# Mutations in a nanobody designed against glucose-1-phosphate adenylyltransferase

The target is glucose-1-phosphate adenylyltransferase from Lactobacillales.

Target sequence: MEYIGEDNELHSRDRSWKIYSKNLIAPPNFITEEASVKNSLVVDGCFVSGKVNHSILSTNVQVKKDAEITDSFIMSGAIIGEGAKIKRAIVGENAVIGDGVEIDGTGKDVQVVGYNEVVGVPNED

Starting nanobody, numbered sequentially: DVQLQESGGGLVQAGGSLRLSCAASGSILSFYVVGWWRQAPGKEREFVARITSNGVTRLADSVKGRFTISIDSAENTLALQMNRLKPEDTAVYYCFAFRSRNYWGQGTQVTVSS

In silico complex, binder last:
Amino acid sequence: MEYIGEDNELHSRDRSWKIYSKNLIAPPNFITEEASVKNSLVVDGCFVSGKVNHSILSTNVQVKKDAEITDSFIMSGAIIGEGAKIKRAIVGENAVIGDGVEIDGTGKDVQVVGYNEVVGVPNED
Amino acid sequence: DVQLQESGGGLVQAGGSLRLSCAASGSILSFYVVGWWRQAPGKEREFVARITSNGVTRLADSVKGRFTISIDSAENTLALQMNRLKPEDTAVYYCFAFRSRNYWGQGTQVTVSS
């Protein structure tokens, strides 16, 4: 992500960011009426229709309807499908998580989805 | 139900170009991933290229530098531009789309002659 707490900003602090600086290089976030964002950092350009708690969403992340993200780091450009449940995970840049997919690192090592990986499709190799 | 229809296949000499299109009955951007797979006679279906609704692409190593995948949201179509075609590119090319399950088109034949 950007630097620690940080960053190369000409931008004002947004209300969801209690301990980090915010960059307004990307368009503003769109957070729908149905969304819930708690104790989370949401970088610019995100579209959020789900529940996000104690998580970091990097630039241009899409969180679809009824998705739930907890204790996770969602890297730039990732798409989190409708109803997907992401807990204690790192979702790599431009990864795609299909609808209803569950990734849960609770009680074990943090789960990792790789860069540009699509979870829920046939093997591409 | 989703319907995908390919077009643009045909016969072309080695070194030539073709552009495949795939039309979707619903909005193509409602899918998270759209792309192309192909199947040569007697072989398994193999991955060719995909693009996400955010415009992020992946291409199979065998087609990198020769094929380009794109979405035309205004026309509601997925395209595959195929340049510098080789006889080994001869196959039926299938459009696919993904959100929670995979949807497949009927396929379009591409034949590359020597």

Every structure and outcome here is a computed prediction, and no affinity has been measured.

## N to T at position 102

The first mutant changes N to T at position 102, in CDR3, and predicted binding is enhanced. The asparagine rests against the target's P122, whereas the threonine makes no lasting contact. Binder F98 gains packing on target V96, and binder R99 loses packing on target E82. These contacts do not readily explain the gain. The mutant becomes the baseline, the design that further mutations must beat.

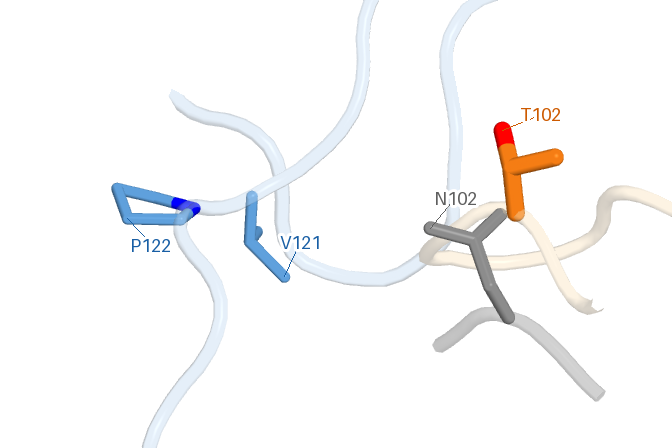
N to T at position 102 near target V121 and P122, with the old side chain gray, the new one orange and target residues blue. Dashes in these pictures mark polar contacts in a single prediction; a bond that most other predictions lack is treated as absent in the text.

## T to N at position 52 and F to H at position 98

Changing T to N at position 52 (CDR2) and F to H at position 98 (CDR3) is likely an improvement. Either residue at 52 only grazes the target. The phenylalanine lies against target V96, G98, V118 and G120; the histidine packs on G120 and V121 and hydrogen-bonds to the G120 backbone. A polar ring may suit this exposed backbone, but neither mutation can be credited alone. Both are carried forward.

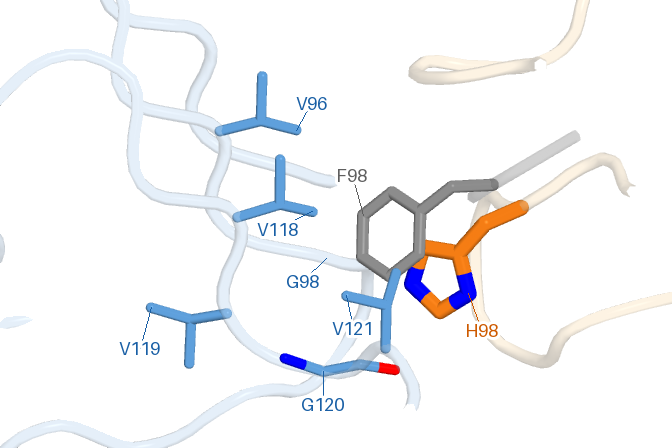
F to H at position 98, with target V96, G98 and V118 to V121.

## T to S at position 102

Carrying T to S at position 102, the modelled complex appears more stable than the baseline. In the current baseline the threonine does touch target P122, while the serine only brushes G120 to P122. Binder W37 now reaches target P122, binder F96 meets target V121, and binder R58 forms a salt bridge with target D125. A smaller residue may let this end of the target settle closer. The serine is kept.

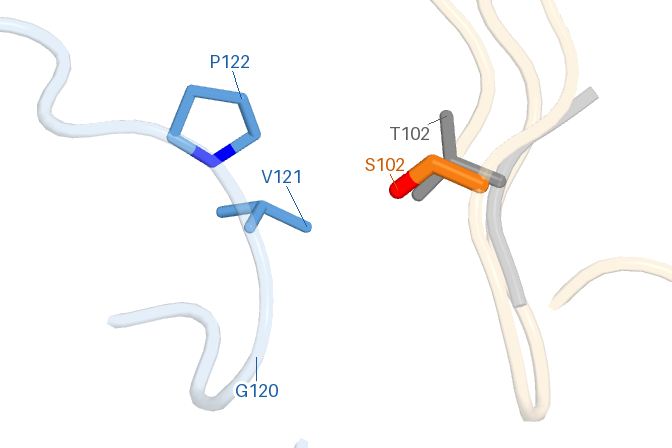
T to S at position 102, beside target G120, V121 and P122.

## S to G at position 100

The binder is next modified by S to G at position 100, in CDR3, and its predicted affinity falls. Serine packs on target D99, which glycine scarcely reaches. The lost contact, and perhaps a more flexible loop, could account for the decline. S100 stays.

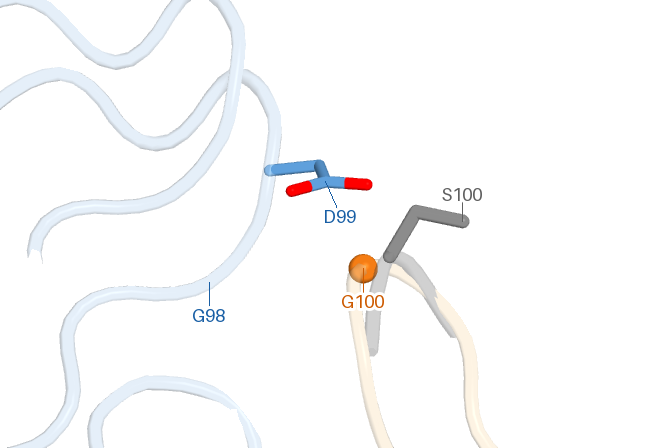
S to G at position 100, near target G98 and D99.

## R to G at position 58

Judged against the baseline, the mutant with R to G at position 58 has a far looser predicted hold. This CDR2 arginine forms salt bridges with E124 and D125 at the target's acidic end. Glycine offers neither charge nor reach, and the mutant cannot be placed reliably, suggesting that these bridges anchor the binder.

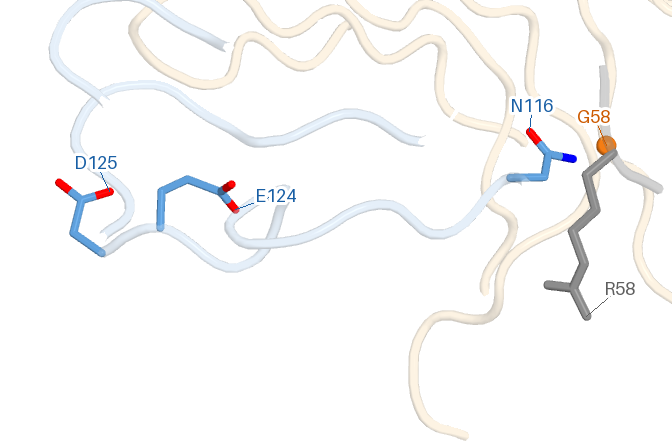
R to G at position 58, with target N116, E124 and D125.

## N to Y at position 52

Predicted binding strength with N to Y at position 52 is much lower than for the baseline. The asparagine sits close to target I79, N94 and V96, hardly touching them. With tyrosine no dependable binding mode emerges, possibly because the gap is too narrow for a ring.

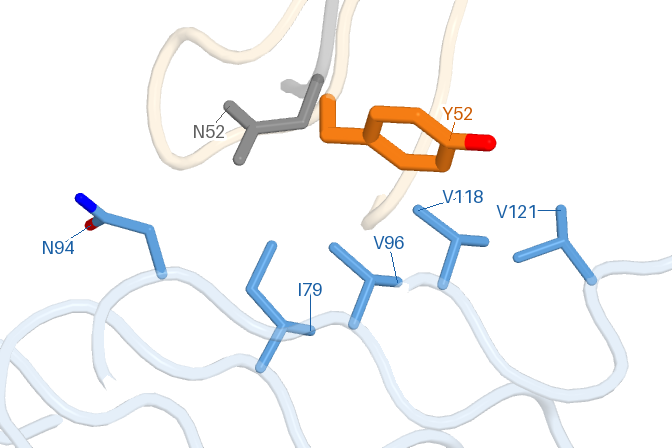
N to Y at position 52, among target I79, N94, V96, V118 and V121.

## V to T at position 56

Here V to T at position 56, in CDR2, is examined, and modelled binding is diminished. Threonine keeps valine's packing on target N94 and adds a hydrogen bond to it. Binder N52 also gains hydrogen bonds, but binder N54 loses its bond to target Q62. New polar contacts may not repay the cost of removing water from a hydroxyl group. The valine remains.

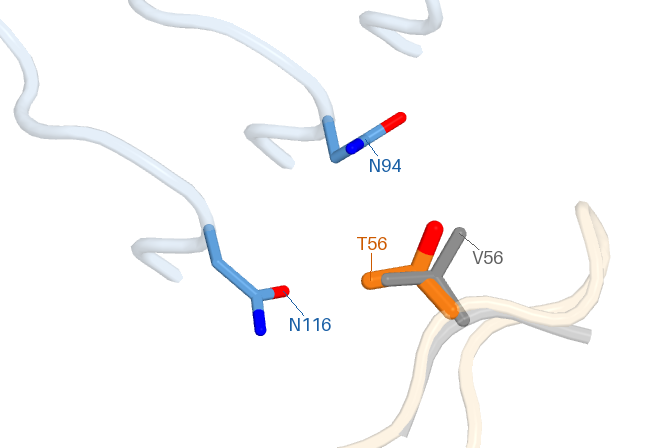
V to T at position 56, beside target N94 and N116.

## S to W at position 102

Changing S to W at position 102 is likely a major setback. Serine just skirts target G120 to P122, and the tryptophan mutant has no convincing placement. Crowding is a plausible cause, consistent with the gains as this side chain shrinks from asparagine to threonine to serine.

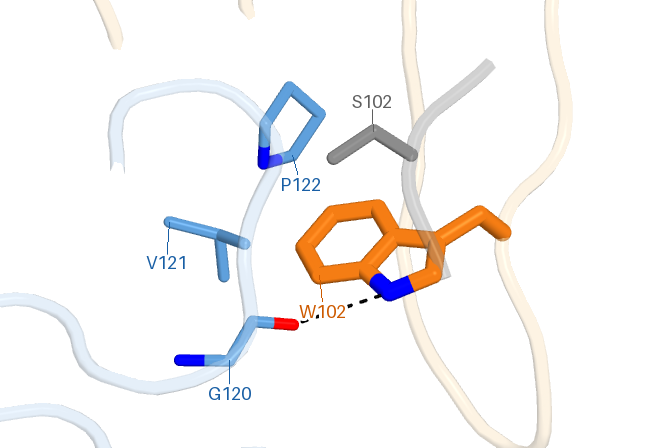
S to W at position 102, near target G120, V121 and P122.

## N to D at position 54 and R to L at position 99

With N to D at position 54 and R to L at position 99, the predicted complex appears far less stable, and its arrangement is uncertain. In the baseline, binder N54 hydrogen-bonds to target Q62, and binder R99 forms salt bridges with target E82 and D99. Leucine removes a positive charge and aspartate adds a negative one. Either could hurt against an acidic surface, and their effects cannot be separated.

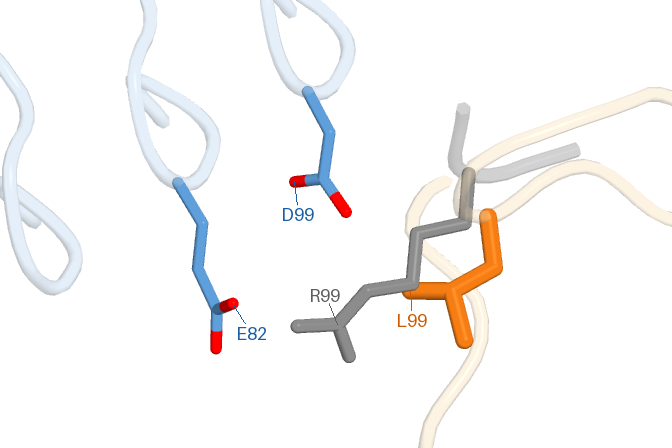
R to L at position 99, laid onto the baseline's pose, with target E82 and D99.

## Y to S at position 32

When CDR1 is modified by Y to S at position 32, computed affinity drops sharply. The tyrosine lies against target K64, I79, G81, V96, G98 and D99, and hydrogen-bonds to D99 and the E82 backbone. Serine retains a hydroxyl but cannot fill this space, which probably explains why no reliable complex is found.

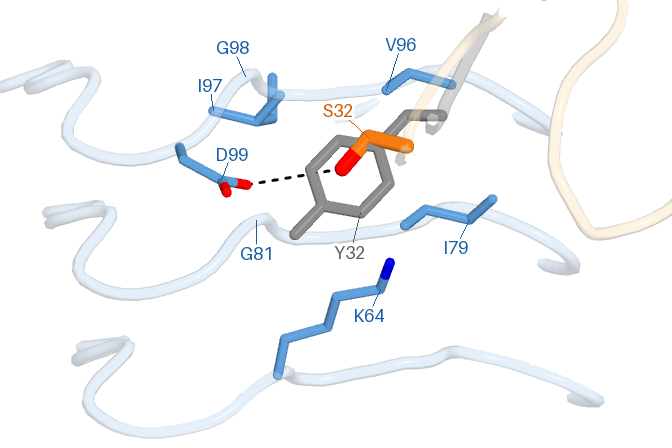
Y to S at position 32, among target K64, I79, G81 and V96 to D99.

## V to S at position 56

Relative to the baseline, V to S at position 56 gives a much looser predicted hold. Serine still touches target N94 and adds a hydrogen bond to N116, but binder V33, W37 and R50 each lose some packing. Together with the threonine result, this suggests that valine's branched, nonpolar shape matters more than an extra hydrogen bond.

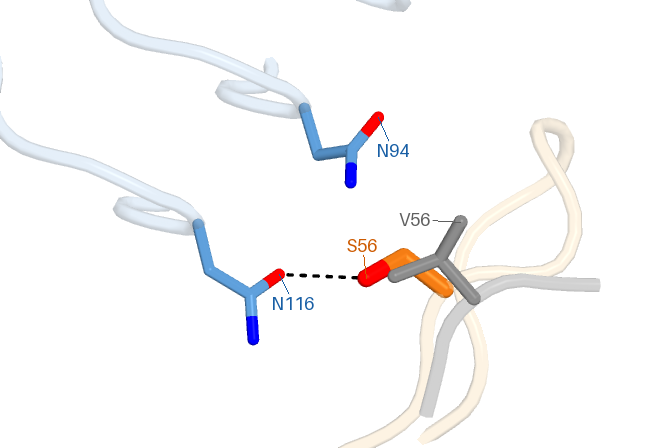
V to S at position 56, beside target N94 and N116.

## Y to L at position 32 and N to Y at position 52

Modelled binding seems far weaker with Y to L at position 32 and N to Y at position 52. The binder shifts: L32 packs on target I79, V96 and V121 without the former tyrosine's hydrogen bonds, and Y52 now presses on V96. Binder S53 gains hydrogen bonds to target Q62 and K64, while binder V33 and W37 lose packing. Since Y52 fares badly alone, the leucine's share is unclear.

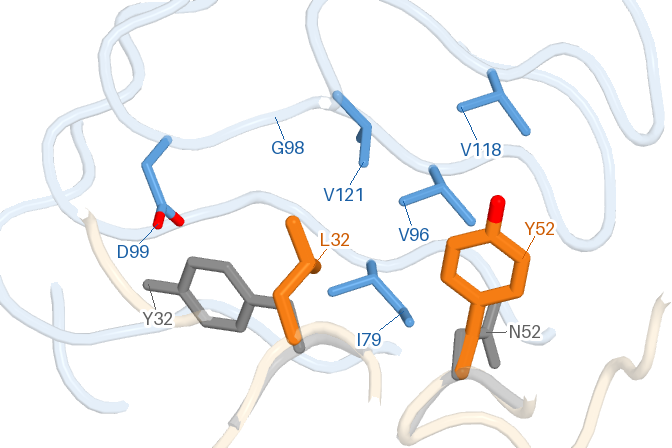
Y to L at position 32 and N to Y at position 52, with the old binder laid onto the new pose near target I79, V96, G98, D99, V118 and V121.

## R to N at position 50 and R to F at position 58

This mutant combines R to N at position 50 with R to F at position 58, and predicted binding is greatly diminished. Binder R50, in CDR2, hydrogen-bonds to target N116, packs on V118 and shares E124 with binder R58. After the mutations the binder moves, N50 has no persistent partner and F58 rests on target N94. Framework residues W37 and F47 also lose E124. Removing both charges probably releases the target's acidic end.

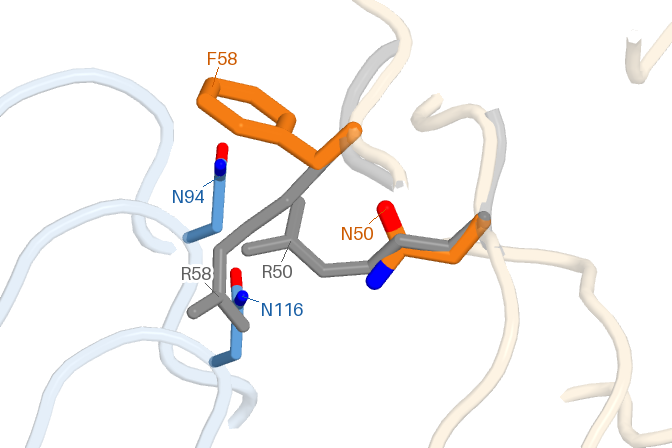
R to N at position 50 and R to F at position 58, with the old binder laid onto the new pose near target N94 and N116.

## N to S at position 54 and V to Q at position 56

Pairing N to S at position 54 with V to Q at position 56 is likely a large step backward. The original residues contact target Q62 and N94 respectively, and the mutant yields no trustworthy model. Serine may fall short of Q62, or polar glutamine may replace valine poorly.

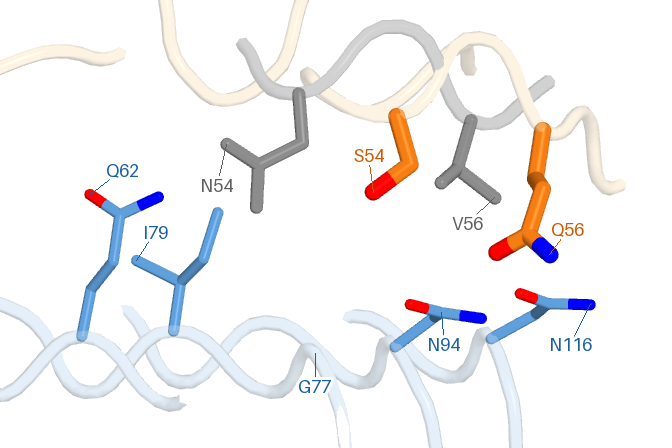
N to S at position 54 and V to Q at position 56, with target Q62, G77, I79, N94 and N116.

## N to F at position 52 and V to A at position 56

Carrying N to F at position 52 and V to A at position 56, the computed complex appears much less stable, with no well-defined orientation. A ring again replaces the lightly touching asparagine, and alanine trims the side chain that meets target N94. Both echo earlier losses, though neither is isolated here.

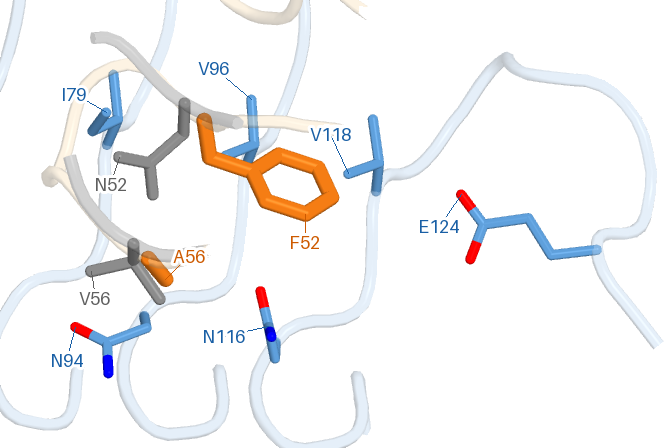
N to F at position 52 and V to A at position 56, laid onto the baseline's pose, with target I79, N94, V96, N116, V118 and E124.

## R to K at position 99

With R to K at position 99, predicted affinity holds about steady. Lysine preserves the salt bridges to target E82 and D99, as well as the packing and backbone hydrogen bond with D99. A long, positive side chain seems sufficient. With no clear gain, the arginine stays.

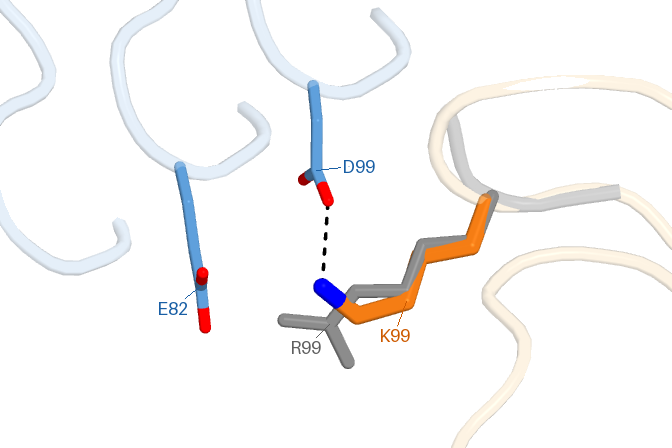
R to K at position 99, with target E82 and D99.

## The resulting design

The best design carries T to N at position 52, F to H at position 98 and N to S at position 102. Its interface is modelled with confidence, and it is predicted to bind far better than the starting nanobody.

Final sequence: DVQLQESGGGLVQAGGSLRLSCAASGSILSFYVVGWWRQAPGKEREFVARINSNGVTRLADSVKGRFTISIDSAENTLALQMNRLKPEDTAVYYCFAHRSRSYWGQGTQVTVSS

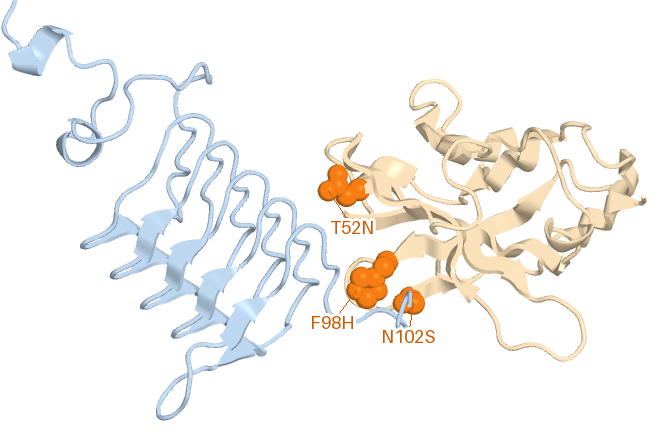
The final complex, with the target pale blue, the binder pale orange and the side chains that differ from the start as orange spheres.

## What the target favors

The predictions favor a tyrosine at binder position 32, packing and hydrogen-bonding in the patch around target I79, V96 and D99. They also favor positive charge at both acidic sites: arginine or lysine at binder position 99 for target E82 and D99, and arginines at 50 and 58 for target E124 and D125. The evidence is most direct for position 58, since 50 never changes alone.

Around these anchors, the models prefer valine at binder position 56, serine over glycine at 100 and a small residue at 102. The binder's N52 and H98 are supported as a pair, and its N54 is worth retaining for the bond to target Q62. The predictions argue against aromatic rings at 52, bulk at 102, polar replacements at 56, shrinking Y32 and stripping away the positive charges.